Mutating a minibinder against 3-isopropylmalate dehydratase

The target was 3-isopropylmalate dehydratase: MSAIQNQNPEIREVRGRALPLPSNDIDTDQIIPARYLKAITFDDLGNHAFRDQRFAADGSPKDHPFNDQRYAGASILVVNKNFGCGSSREHAPQSLLRFGIRAIIGESFAEIFADNCTTIGMPTATASKEDIENLMSVIRENPALDLELDIENNEARYLDFSIPVTQKESARTVLSQGTWDSVSLLLKNREKTDETARALPYLNHFR

The starting binder was: SPMTPEEKKYEAKVKELRKEMHKKGITRKEKLEILKQLEDIYYKVGQMRLRAITKVLINRLKFQIAKDQ

In silico complex, binder last:
Amino acid sequence: MSAIQNQNPEIREVRGRALPLPSNDIDTDQIIPARYLKAITFDDLGNHAFRDQRFAADGSPKDHPFNDQRYAGASILVVNKNFGCGSSREHAPQSLLRFGIRAIIGESFAEIFADNCTTIGMPTATASKEDIENLMSVIRENPALDLELDIENNEARYLDFSIPVTQKESARTVLSQGTWDSVSLLLKNREKTDETARALPYLNHFR
Amino acid sequence: SPMTPEEKKYEAKVKELRKEMHKKGITRKEKLEILKQLEDIYYKVGQMRLRAITKVLINRLKFQIAKDQ
Repeated sequence: MSAIQNQNPEIREVRGRALPLPSNDIDTDQIIPARYLKAITFDDLGNHAFRDQRFAADGSPKDHPFNDQRYAGASILVVNKNFGCGSSREHAPQSLLRFGIRAIIGESFAEIFADNCTTIGMPTATASKEDIENLMSVIRENPALDLELDIENNEARYLDFSIPVTQKESARTVLSQGTWDSVSLLLKNREKTDETARALPYLNHFR
Repeated sequence: SPMTPEEKKYEAKVKELRKEMHKKGITRKEKLEILKQLEDIYYKVGQMRLRAITKVLINRLKFQIAKDQ
């Protein structure tokens, strides 16, 4: 699990270095190929994020930002239009999270992908095409730069600069209030009844 | 640490320029002139990281203006 607390932490900001991934219409098959969904636990998914764009058939690495040492350890992904399009896959946000991504800033997102990101505590924020392209250029020239995504105030900041972002209001609310993972909240509420609910653990398995 | 006299001299101007840069309806040419002034100030006060980033934004904006012409 990430450094976020076990009890659905309130997510009011995300701070970290950023990683630019240009191109429109990056779909869920690119993010995580379907062949990895069946035989892999979530713990392994991070290693396979963008697998086909990152590695040749013989396993040798290709030029891809996820392989670029300049961006090693970056936690904020910056993208263009319609990121996460294609088939609905909860594994796509999970693969990004397991790789180390904590937030995504882009021109636009597929709605179901953005909703799935919210359920795992990963903000998705939109900015104009011009602001995204400028931000990508800044990051590319300054890969050590810290970026702060302010969930409460709808902006992304770096040094004395800021760009406005927008977020789906319902997502912003659940992230900032710590109510984004309804499964964890359901399990927590059941534990409040008492410890005699020992038969219930396997019912929670059907979530 | 306290601001240098040079930094204090330009503090209000930087704040004003940054506010103007975000005003509604600003043109790309107006934004470019603001960024050029900010870049010069950052150089004078020794804020080299801010200057470097401002130069990236200036170059992006010059490209965008040339493309529109």

All structures and binding outcomes here were computed, and none was measured at the bench.

1. R18E changed an arginine in binder helix 1 that lay against target Asp160 and hydrogen-bonded to its backbone. Compared with the template (the best design so far, here the starting binder), it produced looser predicted binding. The variant could not be placed reliably on the target. Glutamate cannot donate that hydrogen bond, and it probably repelled the aspartate too.

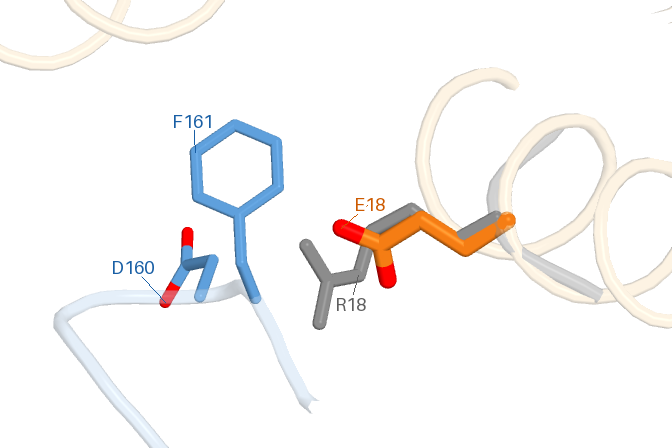
R18E overlaid on the template's pose, with the old side chain gray, the new one orange, and target Asp160 and Phe161 blue. Each close-up shows one of several predicted models, with close polar atoms joined by dashes; the description keeps to bonds found in a majority of the models.

2. I53M replaced a helix 3 isoleucine nestled against target Val138, Asn142, Tyr158 and Phe161. The mutation lowered predicted affinity sharply and left the binding mode uncertain. Methionine is also hydrophobic, but its longer chain may not have fitted the space.

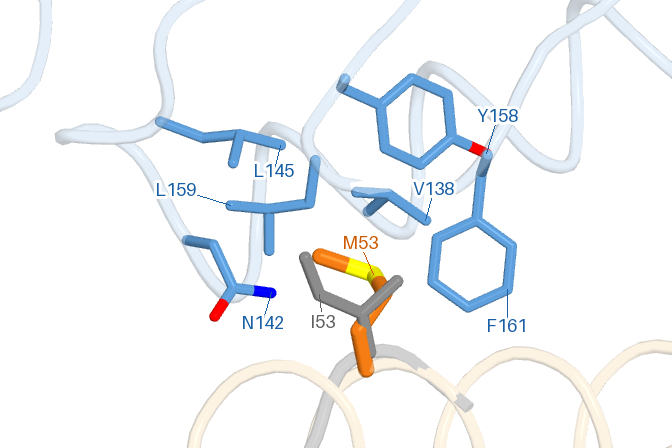
I53M overlaid on the template's pose, near target Val138, Asn142, Tyr158 and Phe161.

3. R60K altered a helix 3 arginine that formed a salt bridge with target Glu133, hydrogen-bonded to Asn134 and rested against Asn134 and Ser137. As a result, predicted affinity decreased. No dependable pose emerged, but lysine, despite keeping the charge, probably could not span these partners as the broad guanidinium group had.

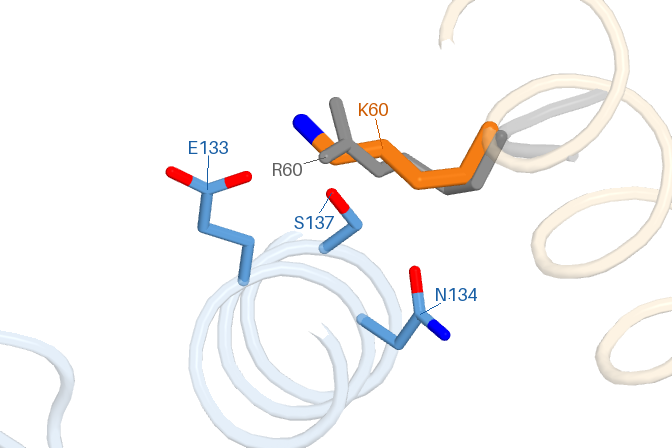
R60K beside target Glu133, Asn134 and Ser137.

4. V56L lengthened a helix 3 side chain touching target Ser137, Val138 and Glu141. What it produced was weaker modelled binding, with no trustworthy placement. The extra carbon and different branching may have crowded the target helix.

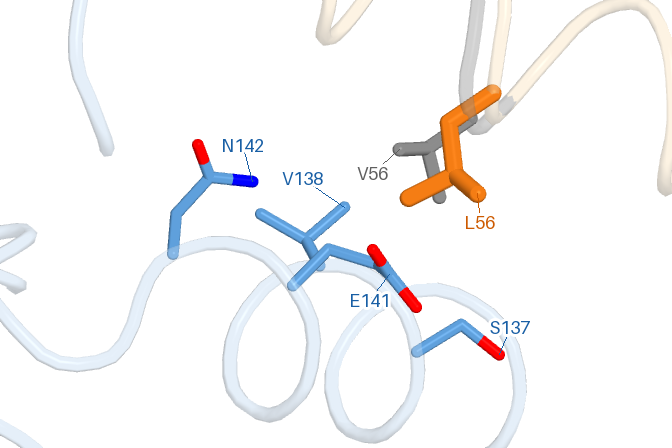
V56L beside target Ser137, Val138 and Glu141.

5. R18K returned to the binder arginine that hydrogen-bonded to the backbone of target Asp160. Relative to the template, it gave much looser predicted binding, and its contacts could not be read with confidence. Positive charge alone was apparently insufficient, which suggested a need for arginine's shape and hydrogen-bond donors.

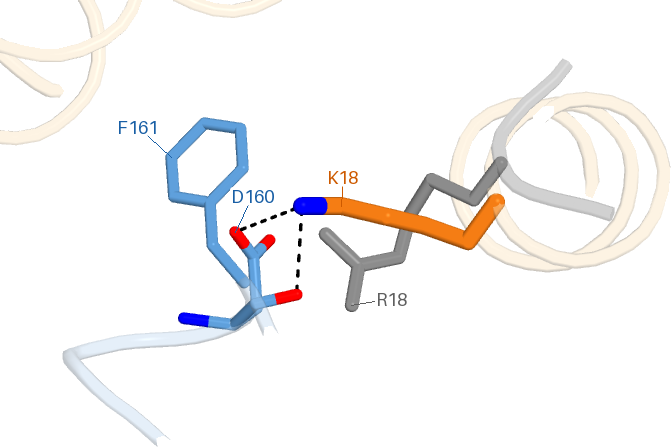
R18K beside target Asp160 and Phe161.

6. I53F put an aromatic ring where the binder's isoleucine met target Val138, Asn142, Tyr158 and Phe161. This lowered expected affinity greatly, and no convincing complex formed. Together with I53M, it suggested little room for a longer or bulkier side chain.

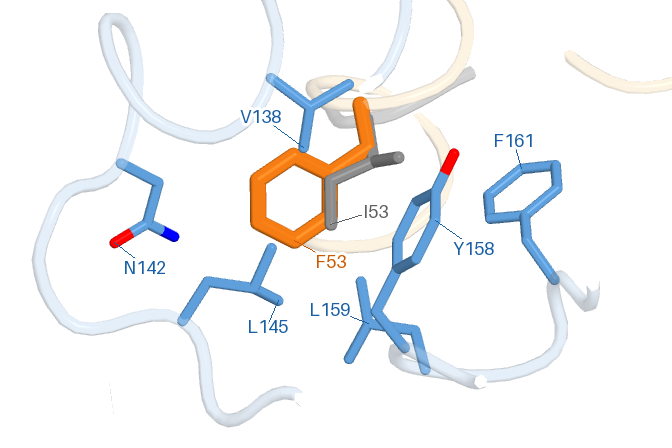
I53F among target Val138, Asn142, Tyr158 and Phe161.

7. R18Y swapped the binder arginine at target Asp160 for tyrosine. Predicted affinity decreased as a result, and the pose was unreliable. A rigid ring with a hydroxyl presumably could not reproduce arginine's bonding geometry, though the contacts did not explain why lysine had fared worse than both tyrosine and glutamate.

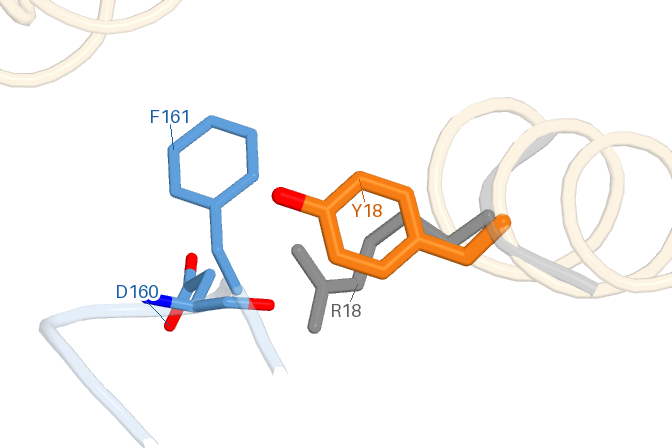
R18Y overlaid on the template's pose, near target Asp160 and Phe161.

8. R49E reversed the charge of a helix 3 residue that leaned on target Leu159. What it produced was tighter predicted binding, and this variant became the template. Glu49 still leaned on Leu159, so the contacts did not account for the gain. Removing arginine may have eased crowding or repulsion within the positively charged binder.

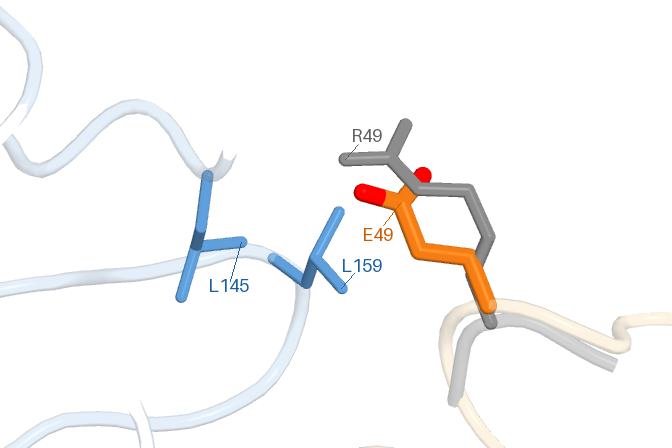
R49E beside target Leu145 and Leu159.

9. L57M replaced a helix 3 leucine seated against target Asn134, Val138 and Phe161. Compared with the new template, it produced far looser predicted binding and no credible pose. Leucine's branched end probably filled this patch in a way that flexible, unbranched methionine could not.

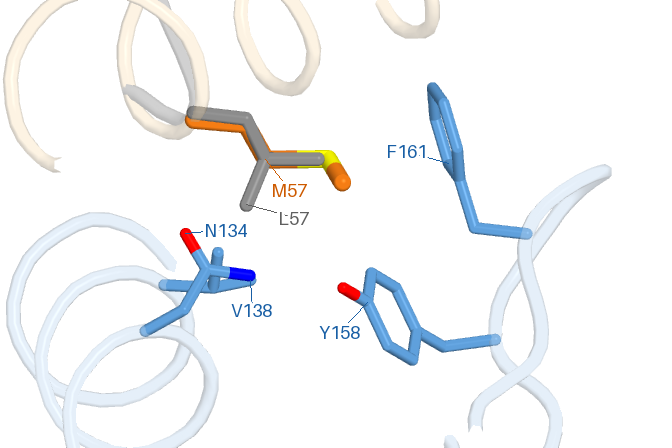
L57M among target Asn134, Val138, Tyr158 and Phe161.

10. E49A trimmed the binder glutamate lying against target Leu159. It left predicted affinity about unchanged, so the template kept Glu49. Ala49 only grazed Leu159, suggesting that the earlier gain came more from losing arginine than from adding a negative charge.

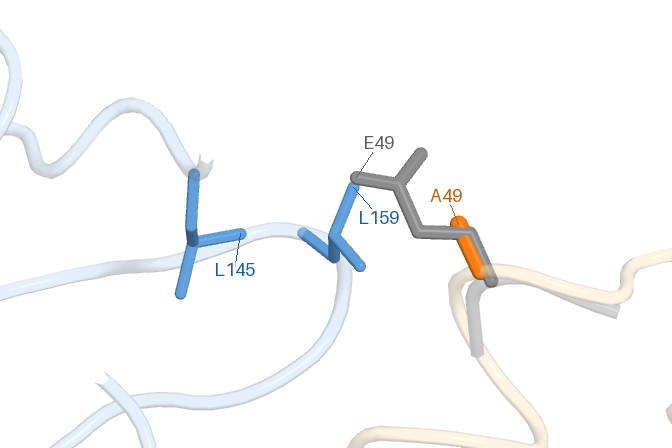
E49A beside target Leu145 and Leu159.

11. L50N put a polar amide in place of a helix 3 leucine that contacted target Leu159, Asp160 and Phe161. As a result, predicted affinity increased greatly, and the template became R49E+L50N. Asn50 stayed against Leu159 and Asp160 and hydrogen-bonded to both the backbone and side chain of Asp160. Binder Tyr42 gained contact with Asp160 and binder Arg60 a hydrogen bond to target Ser137, while binder Glu49 left Leu159. The amide likely satisfied polar groups on this target loop that leucine could only cover.

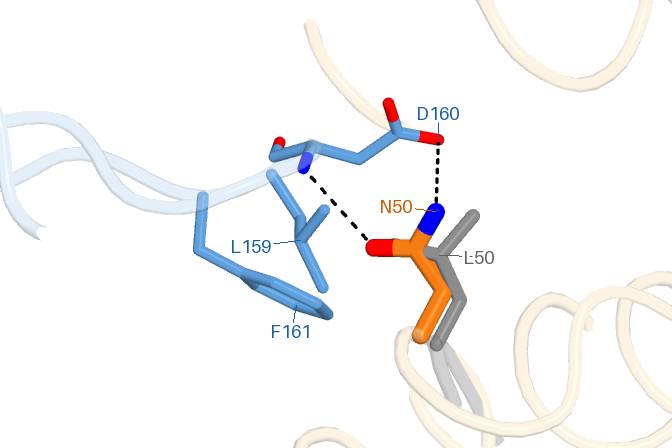
L50N beside target Leu159, Asp160 and Phe161.

12. I53A shortened the binder isoleucine, which now touched target Val138, Leu145, Tyr158, Leu159 and Phe161. What followed was essentially unaltered predicted binding, and the template kept Ile53. Ala53 reached only Phe161. Binder Glu49 hydrogen-bonded to target Asn142 and regained Leu159, which binder Asn50 lost. These adjustments may have offset the missing packing, and the position seemed to tolerate shrinking better than growth, although the larger residues were tried on an earlier template.

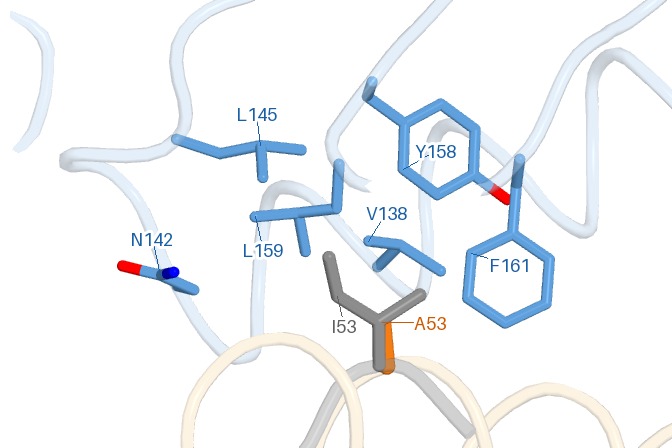
I53A among target Val138, Leu145, Tyr158, Leu159 and Phe161.

13. M3L changed a binder loop residue that had no lasting contact with the target. Against the template, it produced roughly equivalent predicted binding and was not kept. Leu3 also stayed clear of the target, which probably explained the indifference.

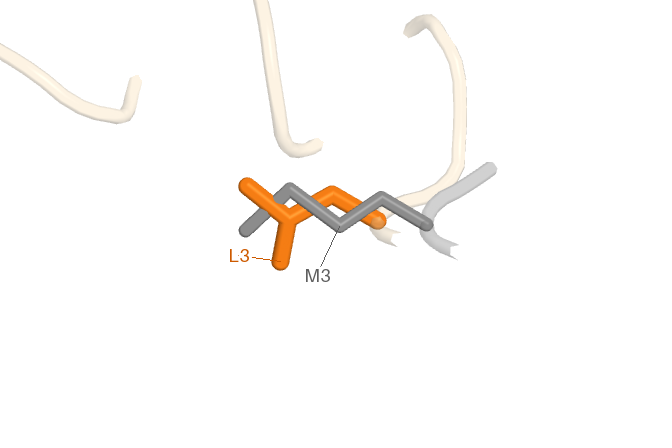
M3L, with no target residue close enough to draw.

14. E33D shortened an acidic residue in binder helix 2 that had no steady target partner. It kept computed affinity about the same and was not carried forward. Asp33 found no partner either, as might be expected for a conservative mutation away from the interface.

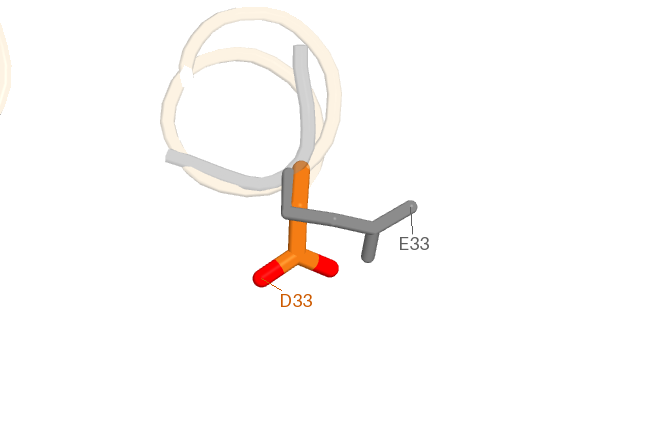
E33D, with no target residue near enough to show.

15. Y42L replaced a helix 2 tyrosine that hydrogen-bonded to target Asp160 and pressed against Asp160 and Phe161. As a result, predicted affinity decreased steeply. Leu42 made no persistent target contact, and the binder shifted. Binder Met21 lost target Phe161, binder Ile53 lost target Leu145, and the salt bridge from binder Arg28 to target Glu130 broke. Tyrosine's reach and hydroxyl probably helped hold the whole binder in register.

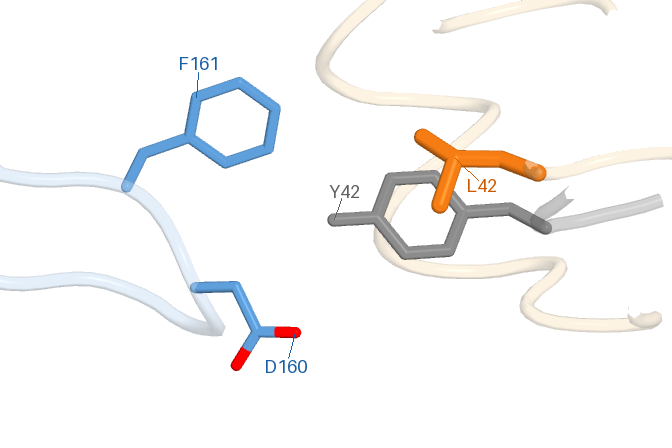
Y42L beside target Asp160 and Phe161.

16. V14I enlarged a helix 1 valine that just brushed target Asp160. What it produced was practically unaltered predicted binding, so the template stood. Ile14 likewise only skimmed Asp160, suggesting a peripheral position. Binder Arg60 lost its hydrogen bond to target Ser137 at no evident cost.

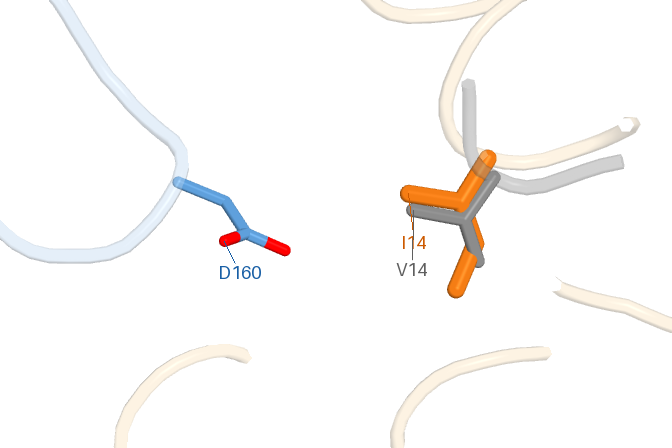
V14I beside target Asp160.

The best design was R49E+L50N, which had a confidently modelled interface and was predicted to bind far better than the starting binder.

Its sequence was: SPMTPEEKKYEAKVKELRKEMHKKGITRKEKLEILKQLEDIYYKVGQMENRAITKVLINRLKFQIAKDQ

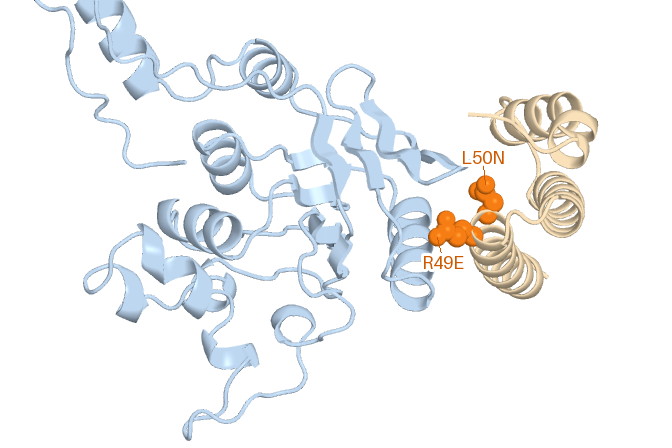
The final complex, with the target pale blue, the binder pale orange and the side chains changed by R49E+L50N as orange spheres.

The predictions favored a binder that met target Asp160 with well-placed hydrogen-bond donors: Arg18, Tyr42 and Asn50, one from each helix. Asparagine in place of leucine at position 50 gave the largest predicted gain, while every replacement tried for Arg18 or Tyr42 was unfavorable.

Around target Val138 and Phe161, they favored compact, branched hydrophobic residues, namely binder Val56, Leu57 and Ile53, although alanine also served at 53. Binder Met21 added packing against Phe161. Along the target helix, they favored arginine at binder position 60 to engage Glu133, Asn134 and Ser137. Binder Arg28 and Gln64 met target Glu130 but, like Met21, were never mutated.

The choices to avoid, by these predictions, were longer or bulkier residues at binder positions 53 and 56, methionine at 57, and lysine as a stand-in for arginine at 18 or 60. At 49, either glutamate or alanine was preferable to arginine, while conservative mutations at 3, 14 and 33 made little difference.